# Fitting a nanobody to HxsD, one side chain at a time

A binder at this site has to satisfy several kinds of chemistry at once. Greasy side chains need covering, acids and bases nearby need suitable partners, and exposed backbone needs hydrogen bonds, whether from the binder or from water. The target is HxsD, a His-Xaa-Ser system protein from Pseudomonadota, and the binder is a 118-residue nanobody.

Target sequence: MLIKDNILVEKLNHTTKNISIKVELCFKLNQSDITLEFSYIPDKFKLIQSSIPAYLAELTKSEKFDLENLSARVIEDLYDIAVPKYITATLSEKNEDIATSITTSKNQPKFKI

Starting nanobody: QVQLVQSGGGLVQAGGSLRLSCAASVRIDDLYAMGWYRQAPGKQRELVADIFFNGRTKYADSGKGRFTISRDNAKNTVYLQMNRLKPEDTAVYYCHAGEGGRPEDAAWGQGTQVTVSS

Folding the sequences together gives this model.
């Protein structure tokens, strides 16, 4: 079973076009507090937000990441599971002296914002 | 409620091939995933193969390279082609389908016996 299979979806049961869903959550990476904020425009399926913490916990427990590599993996996994029209994700870490944010995006080939 | 009707299966000699079919009562364009699990006597039910709404496939190691999952949206049917069958492939094969990713909400077919003789 792939770790991204912990990400769950449900069918989008409405016809409203171009809704944007924003999700924000916090988790630990290498003993640091990380904030994940992502926004997406669903196509056929919307993410079940309550499944994302378990996915992040398993991912960061099973593999070693820096912020950049985690950002790349998270956007790819979210996109592969739900195939939204558009998704953007920002991972943020704040240490005593430095705050770092990494933003990634992915869209279906013909989608225009 | 999604209804799944399986066909195919039966007895085959080792090295042979079988094609399993699973027809859905709804358009499979509307389903997140379809696929097969199998259960041999005294063993836990295990994944065989899944196909997802976007065409992505997933295979268990036991059948990798020998089994191919495909779908025909016009017939609302998913197929499992099983080649180079081995006696250890003997099991009841269950089709499943989900409208989303929640395992507890999956629909299951009636099961079909596959028996591979040496």
């Amino acid at each position: 079973m792939l770790i991204k299979d912990n990400i769950l979806v449900e069918k989008l049961n409405h016809t409203t076009k171009n809704i944007s869903i924003k999700v924000e959550l916090c988790f630990k990476l290498n003993q640091s507090d990380i904030t994940l904020e992502f926004s997406y425009i669903p196509d056929k399926f919307k993410l079940i937000q309550s499944s994302i913490p378990a996915y992040l916990a398993e991912l960061t427990k099973s593999e070693k990441f820096d912020l950049e590599n985690l950002s790349a993996r998270v956007i790819e996994d979210l996109y592969d599971i739900a195939v939204p029209k558009y998704i953007t994700a920002t991972l943020s870490e704040k240490n005593e002296d430095i705050a770092t944010s990494i933003t990634t995006s992915k869209n279906q080939p013909k989608f225009k914002i | 409620q999604v209804q799944l009707v399986q066909s195919g299966g039966g007895l085959v000699q080792a090295g042979g091939s079988l094609r399993l079919s699973c027809a859905a009562s709804v358009r499979i364009d509307d389903l997140y995933a379809m696929g097969w699990y199998r259960q041999a006597p005294g063993k836990q039910r295990e994944l065989v193969a899944d196909i997802f709404f976007n065409g992505r496939t997933k295979y268990a190691d036991s059948g990798k390279g020998r089994f191919t999952i495909s779908r025909d949206n016009a017939k609302n049917t998913v197929y499992l082609q099983m080649n180079r069958l081995k006696p250890e492939d003997t099991a009841v094969y269950y089709c499943h389908a989900g409208e989303g990713g929640r395992p507890e909400d999956a629909a299951w077919g009636q099961g079909t016996q596959v028996t591979v003789s040496s």

Numbering runs sequentially along each chain and follows no antibody scheme. All structures and binding outcomes here are computed, and none has been checked by experiment.

At the start, the binder's Y32 (CDR1) and F53 and N54 (CDR2) cover a hydrophobic patch formed by the target's V9, F45 and V83. The binder's D30 and K58 form salt bridges with the target's K11 and D5, respectively, while CDR3 meets the target's V9 backbone and I48. Each mutant is built on the best design so far, the incumbent, and compared with it.

## Y32R/N54D

From what the model says, Y32R/N54D likely diminishes binding. The binder's Y32 had covered the target's V9 and F45 and hydrogen-bonded to its I81 backbone, while N54 lay against the target's V83. The mutant has no reliable placement, perhaps because both substitutions bring charge to a greasy surface.

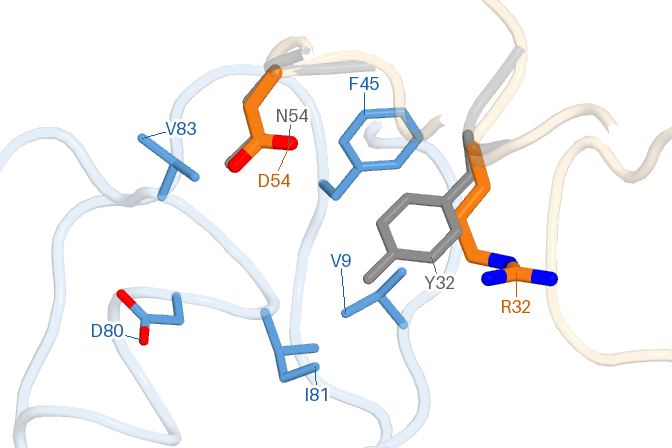
Y32R/N54D overlaid on the earlier pose near target V9, F45, I81 and V83, with old side chains gray, new ones orange and target residues blue. The close-ups each come from a single predicted structure, whose polar contacts are dashed; the discussion ignores those that don't recur across predictions.

## Y32F/G101S

If the binder undergoes Y32F/G101S, its complex is predicted to form more readily. F32 gives up the hydrogen bond to the target's I81 but still covers V9 and F45. In CDR3, S101 keeps glycine's backbone pairing with the target's V9, adds a side-chain hydrogen bond to that backbone and touches L8.

Elsewhere, the binder's F53 reaches the target's A82, N54 bonds to the D80 backbone, and E99 meets K11. Neither substitution can claim the credit alone, and both carry forward.

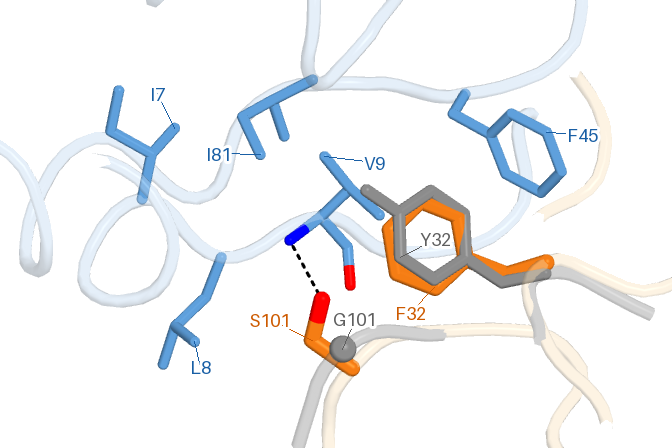
Y32F/G101S beside target L8, V9, F45 and I81.

## R56F/E99D

Mutant R56F/E99D has sharply diminished predicted binding. In the incumbent, R56 forms a salt bridge with the target's D5, despite sitting near the positive K4, and E99 forms one with the target's K11. Phenylalanine removes a charge and aspartate shortens a reach, either of which could explain why no dependable pose emerges.

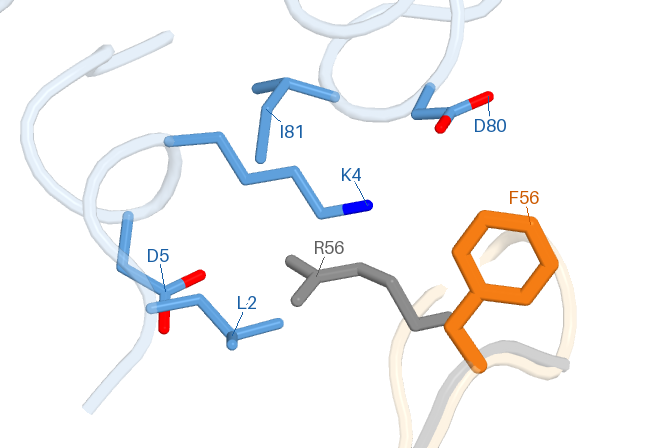
R56F overlaid on the earlier pose near target K4 and D5.

## L31A/E99D

Should the binder carry L31A/E99D, its predicted affinity falls steeply. The model cannot settle on a complex. The binder's L31 had only grazed the target's F45, so suspicion falls on the shortened acid facing the target's K11, though alanine could also alter CDR1's shape.

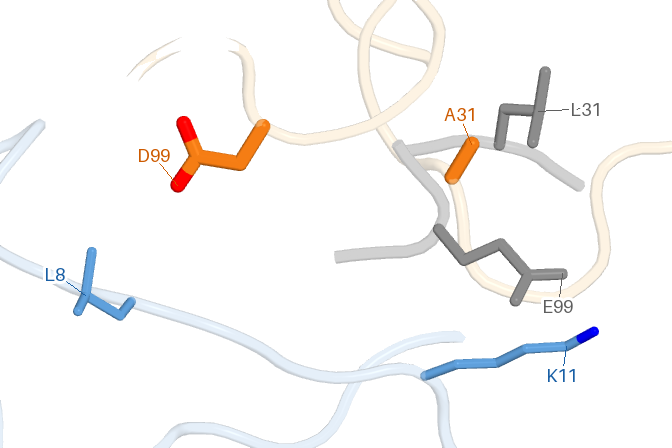
L31A/E99D overlaid on the earlier pose near target L8 and K11.

## N54M

With N54M, predicted binding goes down a long way. Methionine still touches the target's V83 but loses asparagine's hydrogen bond to the D80 backbone, and the binder's F53 slips off the target's A82. This CDR2 position seems to suit a compact, neutral, polar side chain, despite its greasy neighbor.

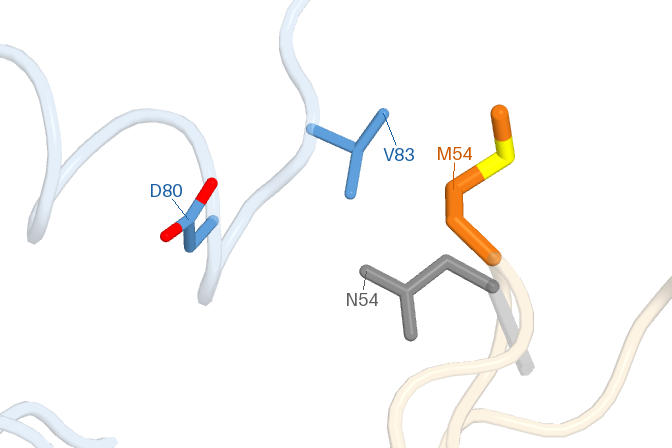
N54M beside target D80 and V83.

## F32M/N54V

The model suggests that F32M/N54V greatly diminishes binding, and it offers no trustworthy pose. Methionine replaces the flat ring over the target's V9 and F45, and valine lacks the amide that bonded to the target's D80 backbone. Hydrophobic character alone appears insufficient for this pair of positions.

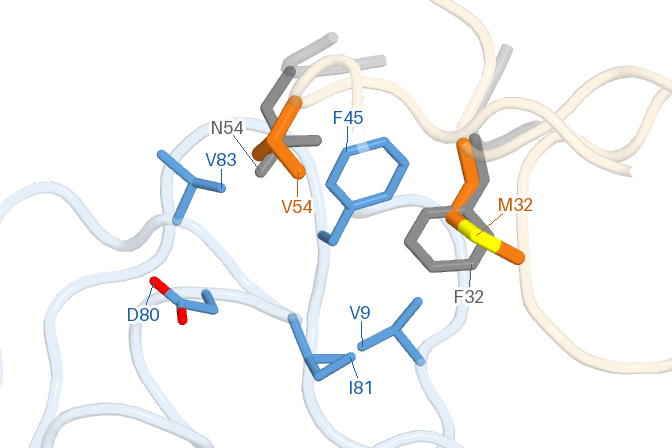
F32M/N54V near target V9, F45, D80 and V83.

## E99H

If the binder takes on E99H, the complex is expected to form less readily. Histidine still rests against the target's K11, but the salt bridge disappears, as does the contact between the binder's F53 and the target's A82. Touching this lysine is probably no substitute for matching its charge.

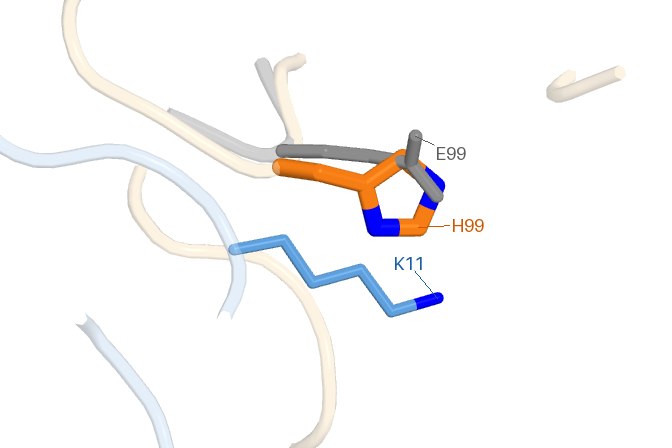
E99H beside target K11.

## F53W/R102L

For mutant F53W/R102L, computed binding is much diminished. W53 keeps the target's F45 and V83 but trades A82 for K44, while L102 touches the target's I48 as arginine did. The larger ring may fit awkwardly, but these modest contact changes do not explain so large a drop.

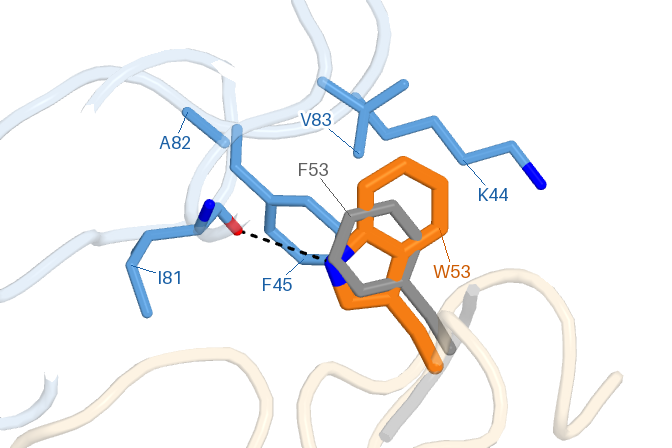
F53W among target K44, F45, A82 and V83.

## F32R/E99Y

Should the binder carry F32R/E99Y, its modelled affinity falls. R32 keeps the target's F45 and bonds to the D80 and I81 backbones but leaves V9. Y99 abandons the target's K11 and only skims V9 and F45.

The binder shifts, bringing its F52 onto the target's V83 and its F53 onto D43 and K44. That apparently fails to repay the losses, which include the binder's R56 bridge to D5 and N54 bond to D80.

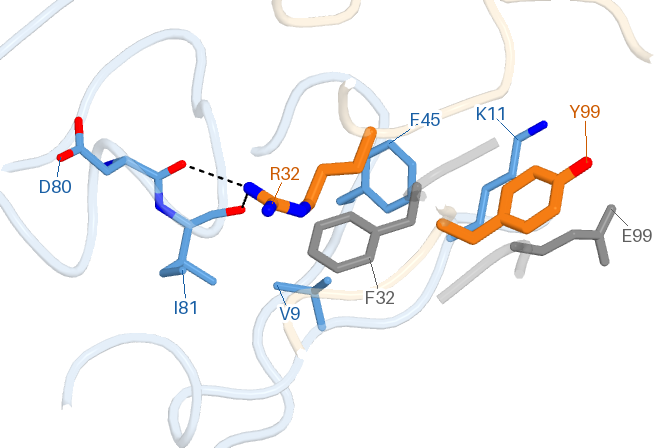
F32R/E99Y near target V9, K11, F45, D80 and I81.

## K58V/R102F

What happens with K58V/R102F is that predicted binding drops heavily. The binder's K58 had touched the target's M1 and paired with D5. Now the nanobody docks differently, with V58 against the target's F45 and F102 moving from I48 to K85 and F111. Swapping these charges for greasy groups may remove what kept the binder oriented.

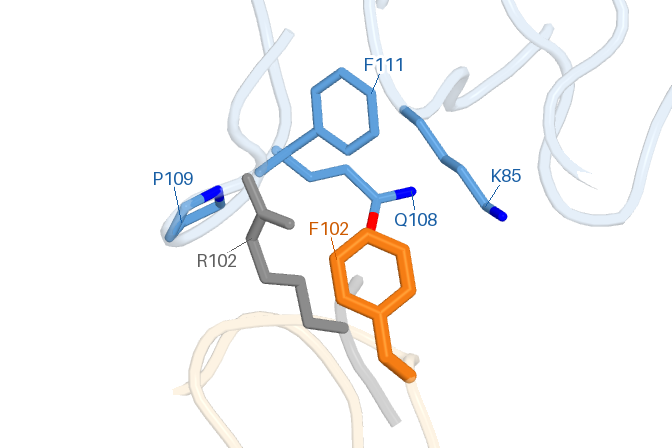
R102F near target K85 and F111, with the old binder overlaid on the new pose.

## D29E/R102M

From what the model says, D29E/R102M likely has little effect on binding, so the incumbent stays. The binder's residue 29 bonds to the target's K44 through its own backbone, which a longer side chain need not disturb. Methionine keeps the contact with the target's I48, presumably standing in for arginine's hydrocarbon stem.

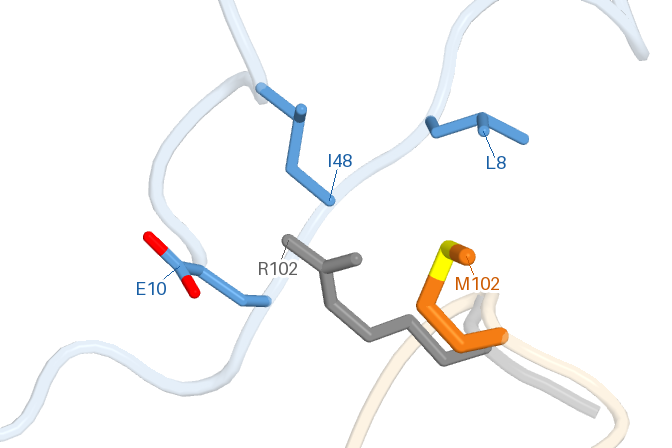
R102M near target L8, E10 and I48.

## K58R

If the binder undergoes K58R, the complex is predicted to form more readily. Arginine, like lysine, touches the target's M1 and forms a salt bridge with D5. The partners are unchanged, so the contacts leave the gain unexplained, though arginine's broad guanidinium group may meet the carboxylate with better geometry. K58R joins the incumbent.

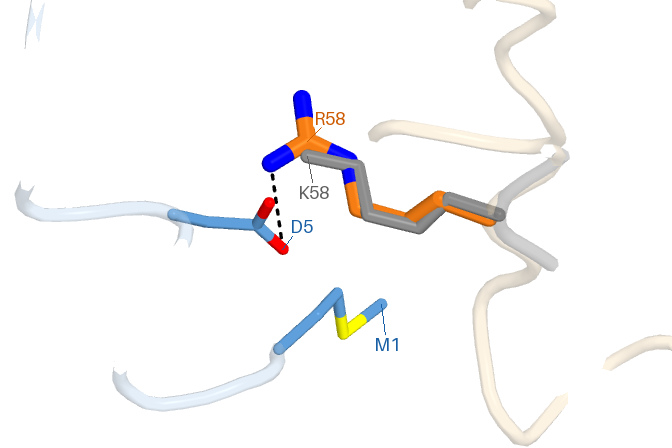
K58R beside target M1 and D5.

## D29E/L31Y

Mutant D29E/L31Y leaves predicted binding roughly preserved. E29 loses the backbone bond to the target's K44 and merely brushes it, while Y31 makes as little of the target's F45 as leucine did. Both CDR1 positions look peripheral, and neither substitution is kept.

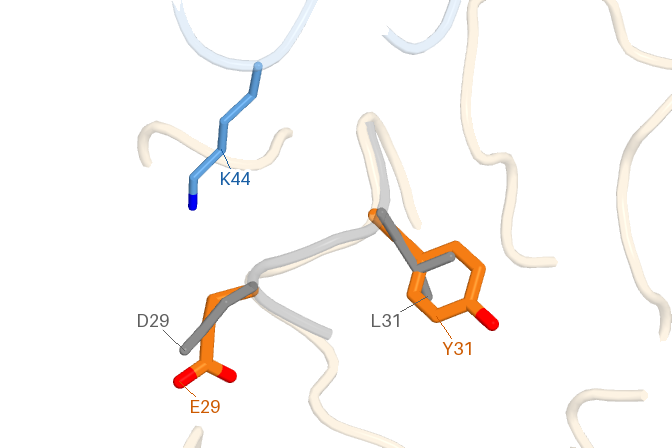
D29E/L31Y near target K44.

## L31I/R56Q

Should the binder carry L31I/R56Q, its computed affinity falls sharply, with no credible pose. Glutamine removes the repulsion between the binder's R56 and the target's K4, but also the salt bridge to D5. That bridge may outweigh the repulsion, although the branched isoleucine near the target's F45 could share the blame.

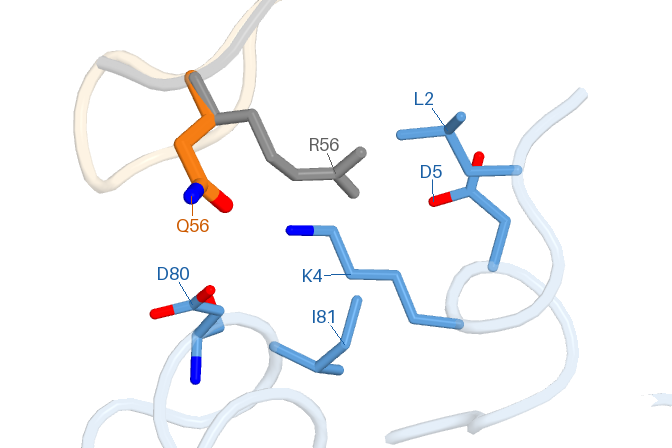
R56Q overlaid on the earlier pose near target K4 and D5.

## F32Y/Y59W

With F32Y/Y59W, predicted binding goes up. The restored tyrosine covers the target's V9 and F45 and regains its hydrogen bond to the I81 backbone. The binder's residue 59 has no consistent target contact before or after, so any effect there is probably indirect.

The gain comes despite the binder's F53, N54 and S101 losing the target's A82, D80 and L8, respectively. The D80 bond is thus unlikely to be the whole explanation for N54M. Both substitutions carry forward, their contributions unseparated.

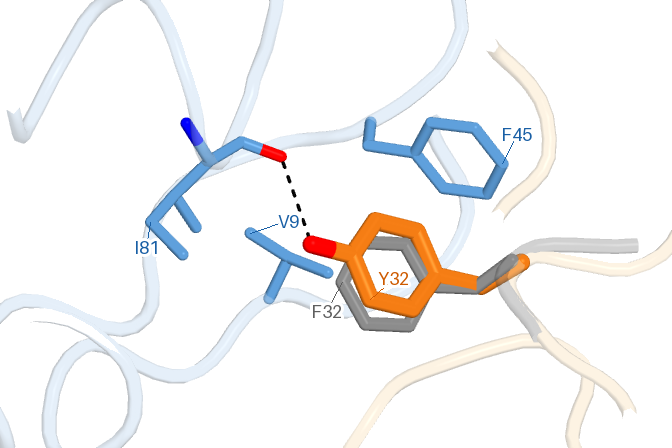
F32Y beside target V9, F45 and I81.

## Y32Q/R58L

The model indicates that Y32Q/R58L strongly diminishes binding. Glutamine can donate a hydrogen bond but has no ring to lay over the target's V9 and F45, and leucine cannot replace arginine's salt bridge with the target's D5. Either loss could be why the docking becomes uncertain.

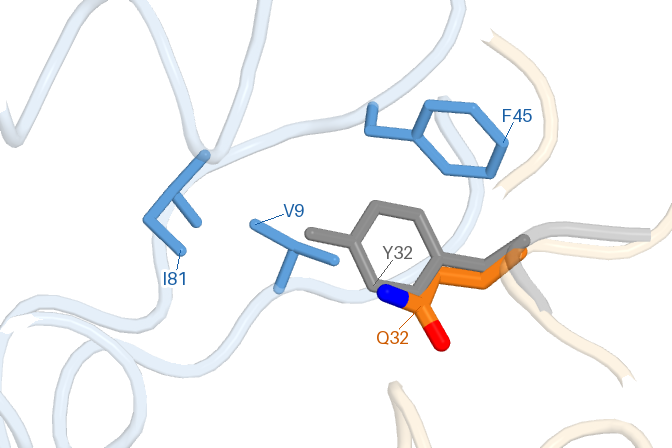
Y32Q overlaid on the earlier pose near target V9, F45 and I81.

## L31Q/R102S

If the binder takes on L31Q/R102S, the complex is expected to form less readily. Q31 remains at the fringe of the target's F45. By now the binder's R102 pairs with the target's E10 as well as touching I48, and serine does neither. That lost reach is the likelier cause, and renewed contacts with the target's D80, K4 and L8 do not offset it.

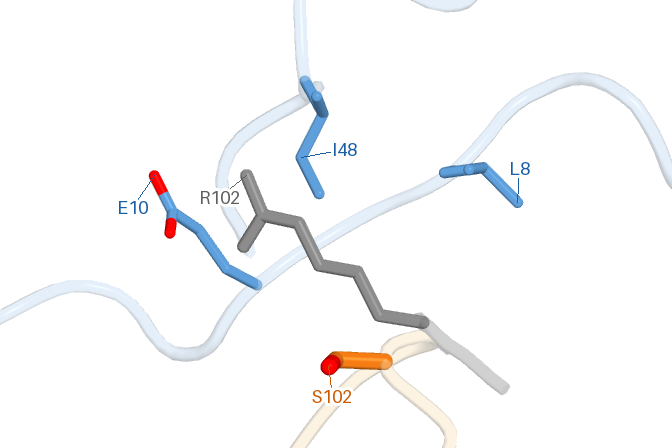
R102S near target L8, E10 and I48.

## Y32W/S101Y

Mutant Y32W/S101Y shows greatly diminished predicted binding and no convincing placement. The binder's Y32 and S101 both met the target's V9, one with its ring and the other through hydrogen bonds. Enlarging both may crowd that strand, and tryptophan also lacks the hydroxyl that reached the target's I81.

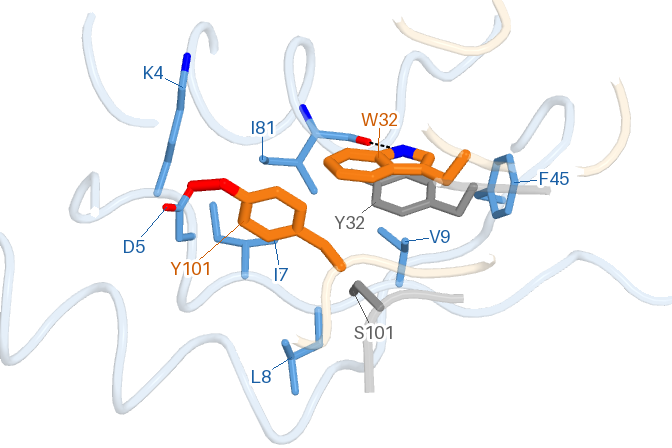
Y32W/S101Y overlaid on the earlier pose near target L8, V9, F45 and I81.

## S101R

Should the binder carry S101R, its predicted affinity falls a long way. Arginine hardly meets the target's V9, losing both the backbone pairing and serine's side-chain hydrogen bond. Since glycine also supported that pairing, small size probably lets CDR3 approach the strand.

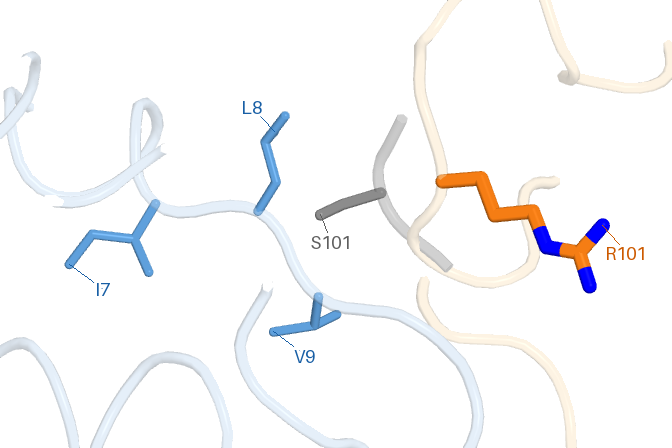
S101R near target I7, L8 and V9.

## The final design

The best design is the incumbent left by F32Y/Y59W. It differs from the start by K58R/Y59W/G101S, with position 32 back at tyrosine. Its predicted binding is far better than the starting nanobody's, and its interface is modelled with confidence.

Final sequence: QVQLVQSGGGLVQAGGSLRLSCAASVRIDDLYAMGWYRQAPGKQRELVADIFFNGRTRWADSGKGRFTISRDNAKNTVYLQMNRLKPEDTAVYYCHAGEGSRPEDAAWGQGTQVTVSS

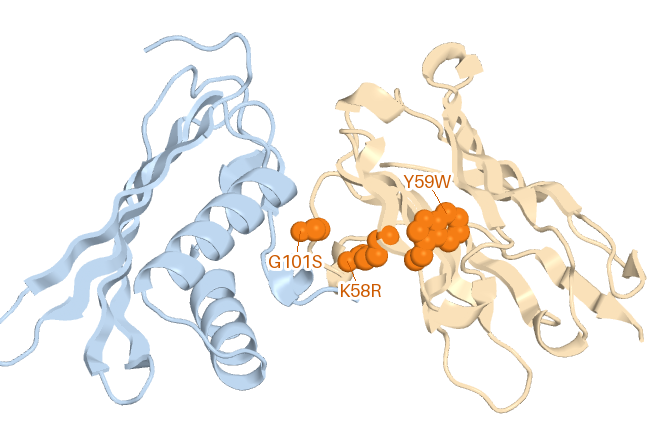
The final complex, with the target pale blue, the binder pale orange and side chains that differ from the start as orange spheres.

## What this target wants

The predictions favor an aromatic center. Binder position 32 suits tyrosine or phenylalanine over the target's V9 and F45, with tyrosine also reaching the I81 backbone. Beside it, the binder's F53 covers the target's F45 and V83, and its small, neutral N54 rests against V83.

Around that center, they favor matched charges: arginines at binder positions 56 and 58 for the target's D5, and glutamate at 99 for the target's K11. Binder position 101 should stay small, with serine able to bond to the target's V9 backbone. Position 102 suits a long, flexible side chain against the target's I48. Methionine is tolerated there, while arginine can also reach E10.

The clearest things to avoid, each tested alone, are methionine at binder position 54, histidine at 99 and arginine at 101. Paired substitutions also warn against removing the charges at 56 and 58, shortening the acid at 99, or putting tryptophan at 32 or 53. Binder positions 29 and 31 accept some variation, but show no predicted gain from it.